Scientist: What surface does the binder cover on this target, a GGDEF domain-containing protein from Eggerthellaceae?

The target sequence is: MASPDQVAEEARREYERLRADNVQLKQQLDAMRGLAFRDQLTGLFSRHYLTDYLEQEIARASREESIVLALCDIDDFKLINDVRGHQAGDVAIVCIADILDDLAGGHPVIRWGGEELLVVLFSTPDDEALRLCDQMREEVAAYRIDDGIGEFSCTLTFGLSAYDPDLTFNENFACVDRALYHGKETGKNRCVFAQSGPTE

The starting minibinder, 81 residues long, is: SKEKQLRKLKGRIKHLFLAHAVFIRRINDAQSSDEPSEPALAFLARRSEAAGGMDPVDYANERLKSKVAETLAKIAEVLRQ

Structure prediction before any mutation:
């Protein structure tokens, strides 16, 4: 029968083994998540990064600071692909991603969908967010994209919404998505801030 | 400003090389297929037509050289200010 000192030493060793195993498993999970957290075409954060990590940070921060969600879409992207080929579409996405990421100045930029980019503006008042997105829109519109064969340009439409901490992320996203849809309906190549109050 | 101009011009060079690499990869992927898909064939036909019937790779290489040289000349001009 083991002595009390031997039992205590064995228990301590087992605890340390379990702790080490837990640390190793967490590191393996983090490495796998890191591979999924970046969009391979653009190098931007992926949608997985937002859903698995950033949503919690947005919800927490929104109780103490102004946060704006800004969702954009490349205007007439299907036409670019149809006329110039999918290679040109990929180049457009990469160029646009670089322009937005540079102007975002550290704010997260996420590739949300095929031609949709989401910018999460922390500690940013509504008017400043609108000015920044308008600058992004203007820089993209002025940029001459070279697809290896020729040059072209395209535009973005943005929907913006102030993050309401009393709503879920999905409810907040629905607001920004509606603003984006409105911008597309009213002529594209513009920034539309979501209206607060009753929906007509 | 001079610094902002240089940053944009260096970014332009980055985009030119990236677009070239993406284009070459798509051409190689289409050519290495045992039976290129209809979208891959349409891609090649559009690029050949855009190149005036020239081999798309040769055209893209010459364009890259020309566009990079043009951008480098602009960088040199900014540095002389």
């Amino acid at each position: 029968m083991a002595s009390p000192d031997q039992v205590a030493e064995e228990a301590r060793r087992e605890y340390e083994r379990l702790r080490a195993d837990n640390v190793q498993l967490k590191q393996q999970l983090d490495a796998m998540r890191g591979l999924a957290f970046r969009d391979q075409l653009t190098g931007l954060f992926s949608r997985h990064y937002l859903t698995d990590y950033l949503e919690q940070e947005i919800a927490r921060a929104s109780r103490e600071e102004s946060i704006v969600l800004a969702l954009c879409d490349i205007d007439d992207f299907k036409l670019i692909n149809d006329v110039r080929g999918h290679q040109a579409g990929d180049v457009a996405i990469v160029c646009i991603a670089d322009i937005l990421d540079d102007l975002a100045g550290g704010h997260p930029v996420i590739r949300w969908g095929g031609e949709e980019l989401l910018v999460v503006l922390f500690s940013t008042p509504d008017d400043e967010a609108l000015r920044l997105c308008d600058q992004m829109r203007e820089e993209v519109a002025a940029y001459r994209i070279d697809d290896g064969i020729g040059e072209f340009s395209c535009t973005l439409t943005f929907g913006l919404s102030a993050y309401d901490p009393d709503l879920t992320f999905n409810e907040n996203f629905a607001c920004v998505d509606r603003a984006l849809y409105h911008g597309k309906e009213t002529g594209k190549n513009r920034c539309v801030f979501a209206q607060s109050g009753p929906t007509e | 400003s001079k610094e902002k101009q240089l940053r944009k011009l260096k970014g332009r060079i980055k985009h030119l090389f990236l677009a070239h690499a993406v284009f070459i990869r798509r051409i190689n992927d289409a050519q290495s297929s045992d039976e290129p898909s209809e979208p891959a064939l349409a891609f090649l036909a559009r690029r050949s037509e855009a190149a005036g019937g020239m081999d798309p790779v040769d055209y893209a290489n010459e364009r890259l050289k020309s566009k990079v040289a043009e951008t480098l000349a602009k960088i040199a001009e900014v540095l002389r200010q």

Colleague: It covers a helical face and the neighboring loops, where hydrophobic side chains lie among acidic ones. The binder's first helix makes most of the contacts, with help from the second and third. All the structures and binding changes here are computed predictions, not experimental observations.

Scientist: Binder R7, in helix 1, forms a salt bridge with target D102. Is R7V likely to gain or lose affinity against the start, our initial reference?

Colleague: It is predicted to lose affinity, so R7 stays. Valine makes no lasting contact with the target, probably because it is short and has no charge to pair with the aspartate.

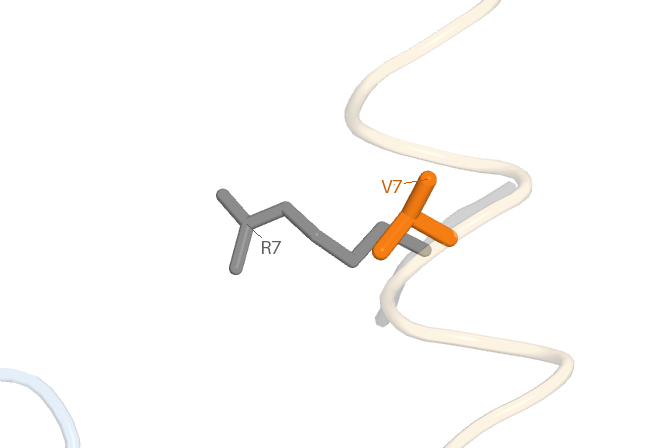
R7V, with the old side chain gray and the new one orange; target residues, blue in close-ups, are too distant to appear here. Only one of the repeated predictions is pictured each time, with dashes for its possible hydrogen bonds; the text goes by what most predictions agree on, which may be fewer bonds.

Scientist: Binder A19, in helix 1, rests against target V91 and D147. Is A19Y a stronger binder?

Colleague: No, it is predicted to be much weaker. The design has no reliable placement on the target, so its contacts are uncertain. A plausible reading is that the ring cannot fit where a methyl group sits.

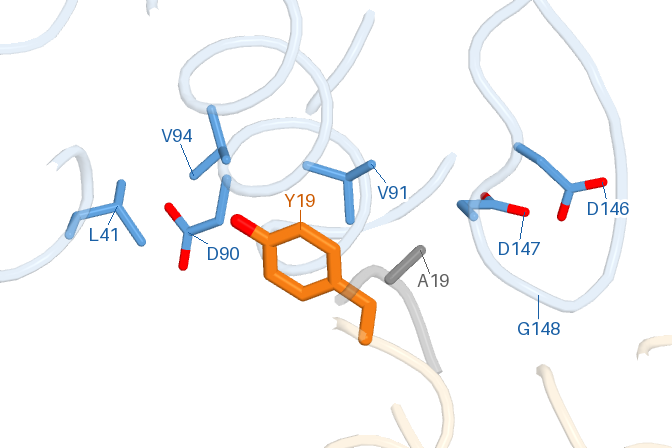
A19Y, with target residues including V91, V94 and D147.

Scientist: Binder H15, also in helix 1, touches target C95, D98 and Y143, hydrogen bonding to D98 and Y143. Relative to the reference, is H15N tighter or looser?

Colleague: Looser, by prediction, and how it docks is unclear. Asparagine can hydrogen bond too, but may lack the reach and flat surface that let histidine bridge those residues.

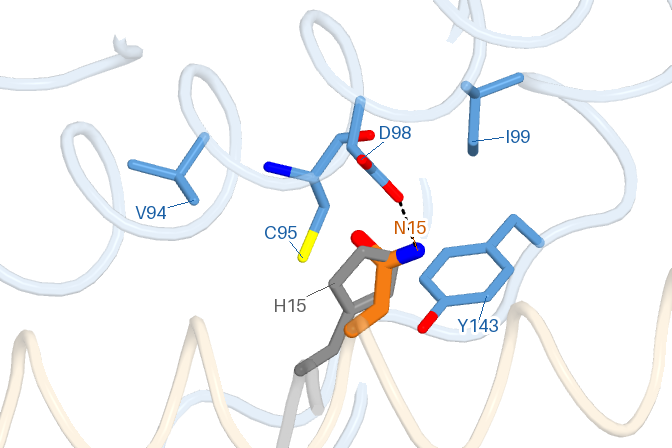
H15N, with target residues including C95, D98 and Y143.

Scientist: Further along helix 1, binder R26 lies against target H86 and Q87 and forms a salt bridge with D90. Should R26Y gain or lose affinity?

Colleague: A large gain is predicted, and this design becomes the reference. Tyrosine lies against target H86, Q87 and D90 and hydrogen bonds to D90. Its rigid ring probably fits this patch better while preserving a polar link to the aspartate. Elsewhere, binder H15 picks up target I99, while binder K8 loses its salt bridge to target E139.

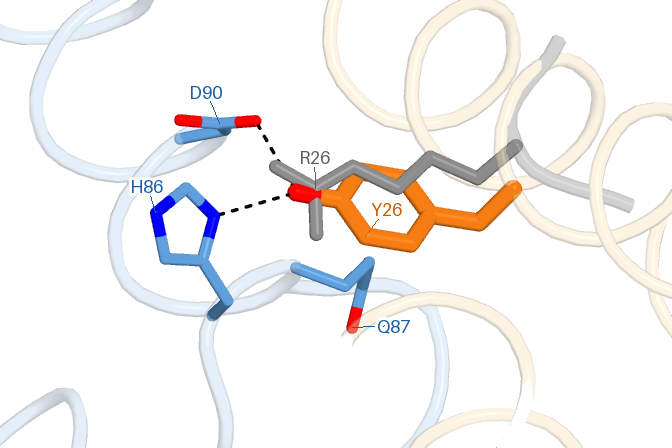
R26Y beside target H86, Q87 and D90.

Scientist: Y26N replaces that ring on target H86, Q87 and D90 with a small amide. Is it a stronger binder?

Colleague: No, it is computed to be far weaker. Asparagine touches only target Q87, apparently too short to cover the patch or reach D90.

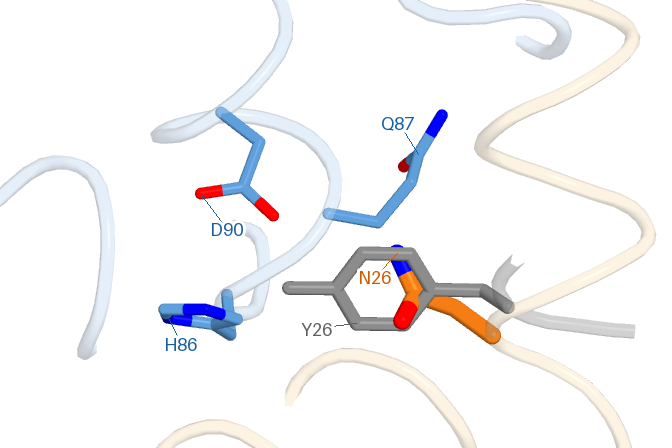
Y26N beside target H86, Q87 and D90.

Scientist: In the reference, binder F23 of helix 1 leans on target G148 and I149. Is F23N tighter or looser?

Colleague: Tighter in the prediction, so the reference now carries R26Y+F23N. Asparagine only grazes target Q87, D147 and G148, and those contacts don't explain the gain. Perhaps a polar side chain is easier to accommodate beside this loop than a bulky hydrophobic ring.

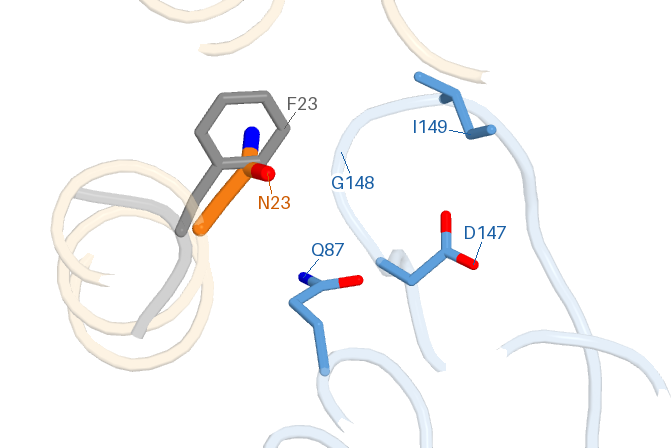
F23N near target Q87, D147, G148 and I149.

Scientist: Binder K4, early in helix 1, has no persistent partner on the target. Is the charge reversal K4E likely to gain or lose affinity?

Colleague: Likely neither; predicted affinity holds, and the reference keeps K4. Glutamate finds no partner either, which suggests the position is too remote for its charge to matter much.

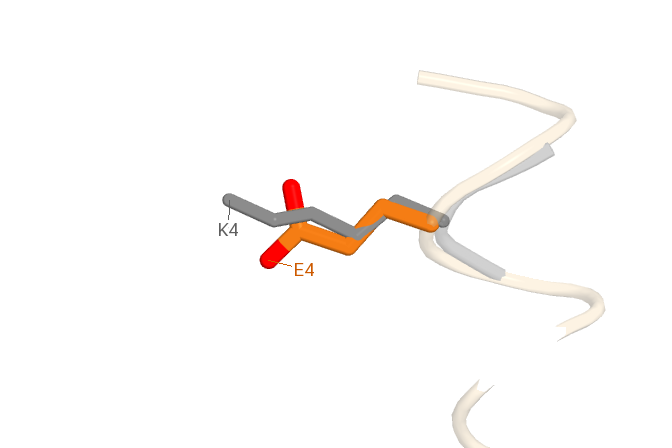
K4E, with no target residue near enough to show.

Scientist: Binder Y26 covers target H86, Q87 and D90. Does Y26Q, with a longer amide than asparagine, make a stronger binder?

Colleague: No, its modelled binding is far weaker than the reference's. Glutamine settles on nothing in the target, and binder V22 loses touch with target V91. A flexible polar chain seems a poor substitute for the ring.

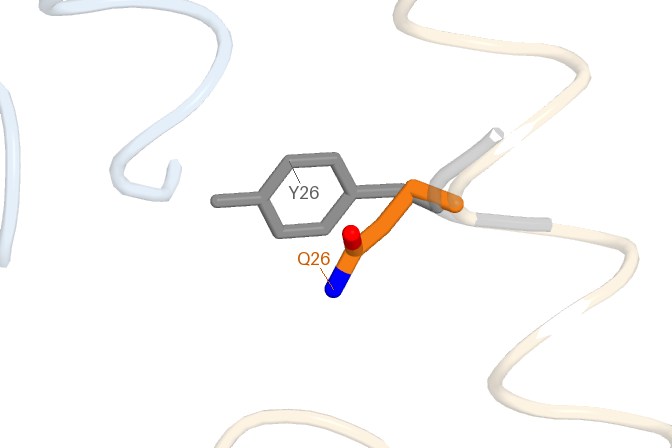
Y26Q, with no target residue close enough to appear.

Scientist: Binder A19 now touches just target V91. Relative to the reference, is A19I tighter or looser?

Colleague: It is predicted to be looser, even though isoleucine reaches target V91, C95, D146 and D147. Touching more need not mean fitting better: the branched chain may crowd the site or keep water from the aspartates. Together with the tyrosine swap, this suggests a position with little spare room.

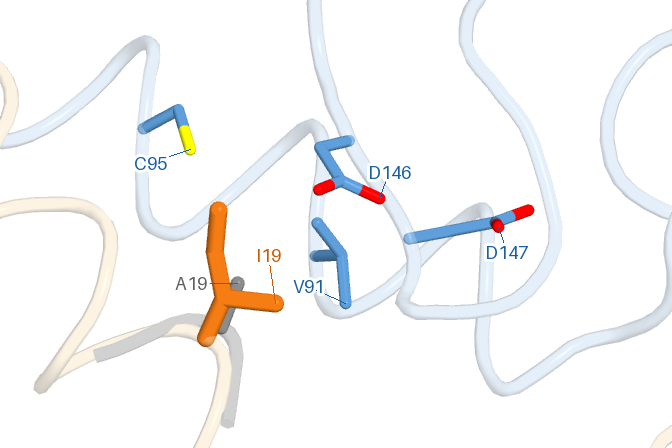
A19I among target V91, C95, D146 and D147.

Scientist: Binder A50, in helix 2, sits against target I149. Would A50L gain or lose affinity?

Colleague: Neither is expected, so A50 remains. Leucine meets the same target residue, while binder R63 loses its contact there and binder R7 loses its bridge to target D102. The extra hydrophobic bulk appears to bring no net benefit.

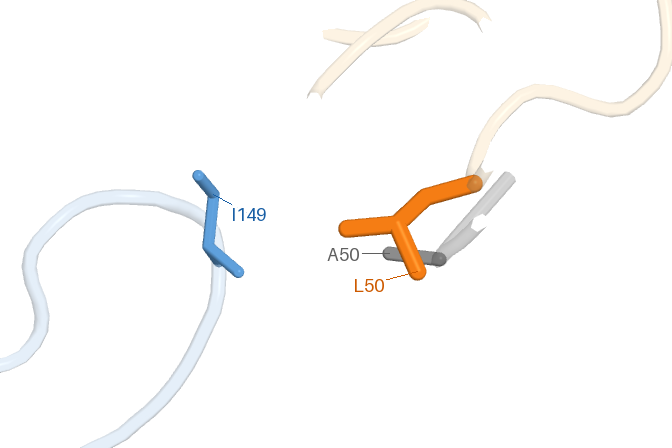
A50L next to target I149.

Scientist: Y26S keeps a hydroxyl but removes the binder's ring from target H86, Q87 and D90. Is that a stronger binder?

Colleague: No, the prediction is much weaker binding. Serine touches only target Q87, and the hydrogen bond to D90 is gone. The hydroxyl probably needs the ring to carry it into position and to cover the surface in between.

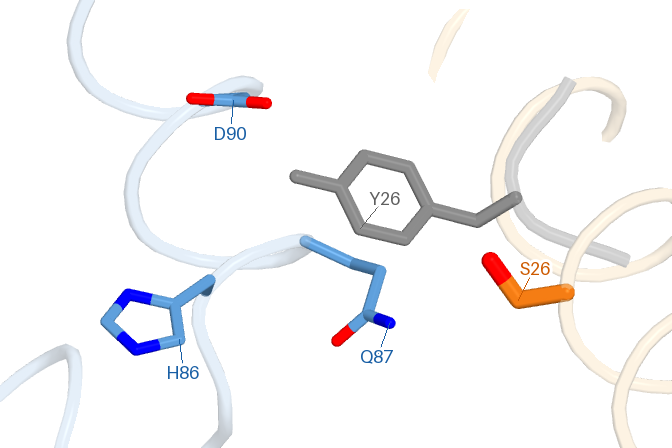
Y26S beside target H86, Q87 and D90.

Scientist: Binder F43, in helix 2, also rests on target Q87. Is F43L tighter or looser than the reference?

Colleague: Looser, as modelled. Leucine still meets target Q87, although binder K67 loses a salt bridge to target D146. The contacts offer no clear explanation, but a flat ring may cover the glutamine better than a branched chain does.

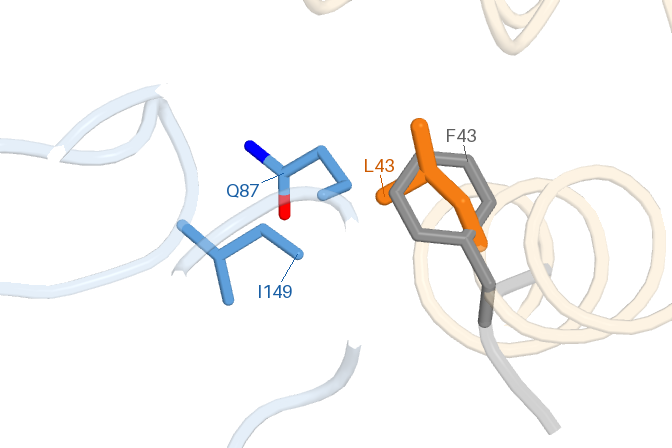
F43L near target Q87 and I149.

Scientist: In helix 3, binder R63 forms a salt bridge with target D146, hydrogen bonds to the G148 backbone, and lies along G148 and I149. Is R63V likely to gain or lose affinity?

Colleague: Likely neither; computed affinity holds, and the reference is unchanged. Valine retains only a contact with target G148. Binder R12 gains a bridge to target D146, which may compensate, though it also lets go of target Y143.

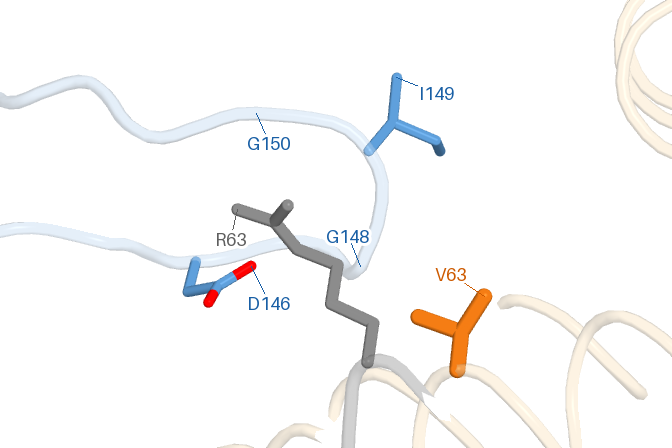
R63V by target D146, G148, I149 and G150.

Scientist: R63L puts a larger hydrophobic residue in place of that arginine on target D146, G148 and I149. Is it a stronger binder?

Colleague: No, it is predicted to bind about as well, so R63 stays. Leucine just brushes target G148, and binder K67 comes to rest against target D146. Both swaps suggest that the arginine's links add little overall, perhaps because water competes for these polar groups.

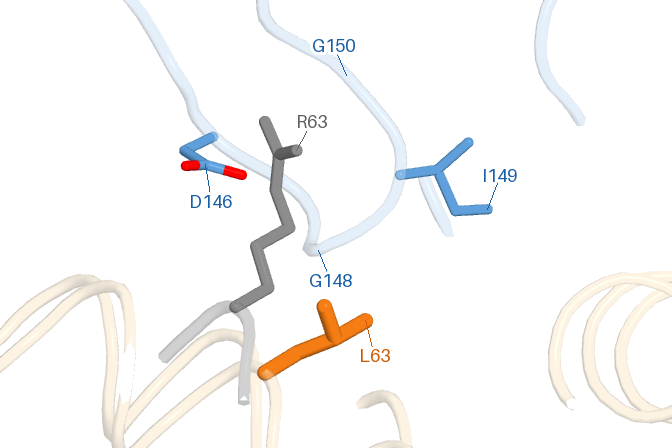
R63L by target D146, G148, I149 and G150.

Scientist: Back in helix 1, binder V22 contacts target V91. Relative to the reference, is V22I tighter or looser?

Colleague: Neither; predicted affinity roughly matches, and V22 is kept. Isoleucine spreads across target L41, D90, V91 and V94. There seems to be room for the extra carbon, but valine may already supply the hydrophobic contact that matters.

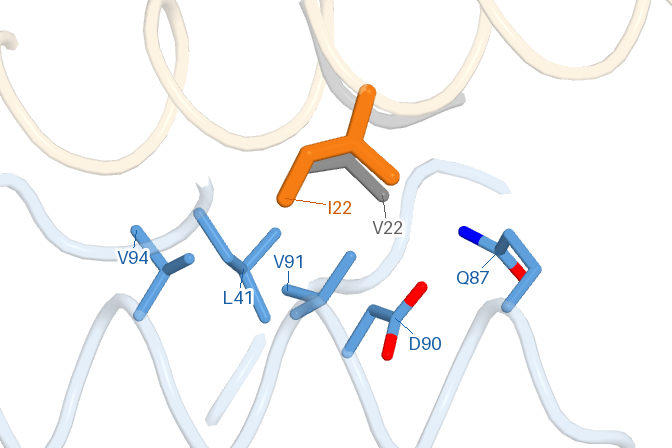
V22I among target L41, Q87, D90, V91 and V94.

Scientist: Binder N23 skims target Q87, D147 and G148. Should N23E gain or lose affinity?

Colleague: Affinity is expected to hold, and the reference keeps N23. Glutamate skims the same residues. Even a negative charge near target D147 is tolerated, presumably because the side chain stays largely in water.

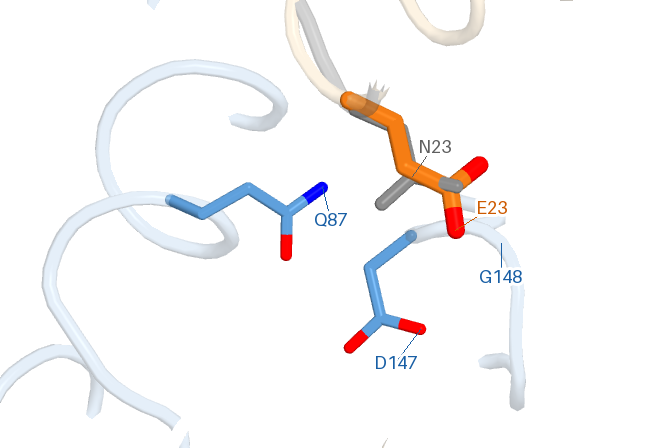
N23E near target Q87, D147 and G148.

Scientist: V22N swaps the binder valine touching target V91 for a polar residue of similar size. Is it a stronger binder?

Colleague: No, it is modelled as far weaker. Asparagine makes only glancing contact with target Q87 and V91, and binder H15 loses target I99. An amide is probably a poor partner for the nonpolar side chain of target V91.

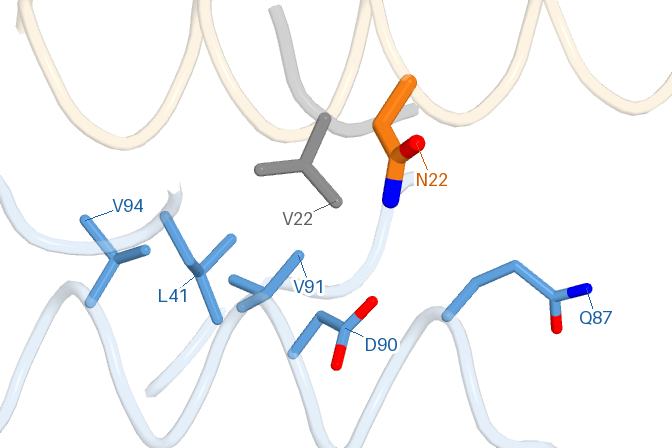
V22N among target L41, Q87, D90, V91 and V94.

Scientist: V22A keeps that position opposite target V91 nonpolar but makes it smaller. Is it tighter or looser than the reference?

Colleague: Much looser, by prediction, so the valine stays. Alanine touches target Q87 instead of V91, and binder Y26 no longer lies snugly against target D90. A methyl group seems too small to fill the space that valine or isoleucine occupies.

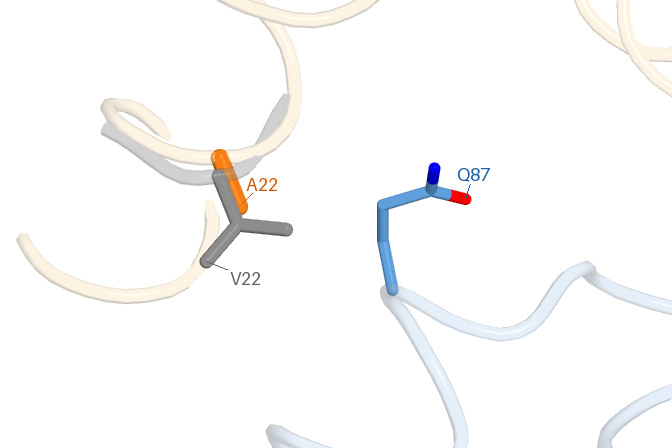
V22A next to target Q87.

Scientist: Which design ranks best overall?

Colleague: R26Y+F23N, which is predicted to bind far better than the start and has a confidently modelled interface.

Its sequence is: SKEKQLRKLKGRIKHLFLAHAVNIRYINDAQSSDEPSEPALAFLARRSEAAGGMDPVDYANERLKSKVAETLAKIAEVLRQ

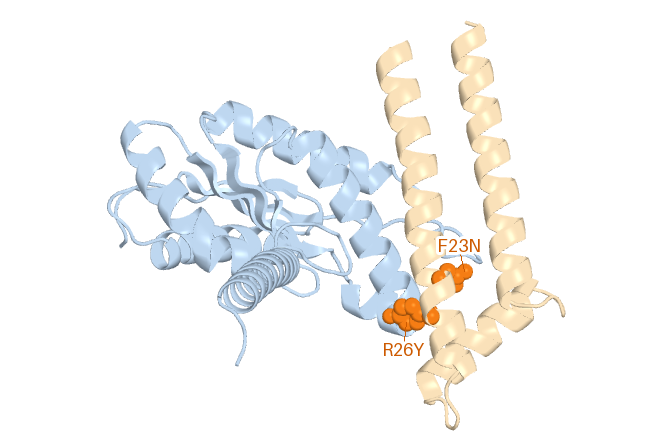
The whole final complex, with the target pale blue, the binder pale orange and the R26Y+F23N side chains as orange spheres.

Scientist: So what does this target want from a binder?

Colleague: The predictions favor a first helix closely fitted to the target's helical face. At binder position 26 they favor tyrosine, covering target H86 and Q87 and hydrogen bonding to D90; arginine, asparagine, glutamine and serine all fall well short. Binder position 22 needs valine or isoleucine against target V91, so avoid shrinking it or making it polar. Binder position 19 does best as alanine, and bulk there is disfavored.

They also favor keeping binder H15 between target D98 and Y143, binder R7 within reach of target D102, and the ring of binder F43 on target Q87. At binder position 23, a polar residue is preferred to phenylalanine. Binder positions 4, 50 and 63 tolerate the swaps tried, with little predicted change in affinity.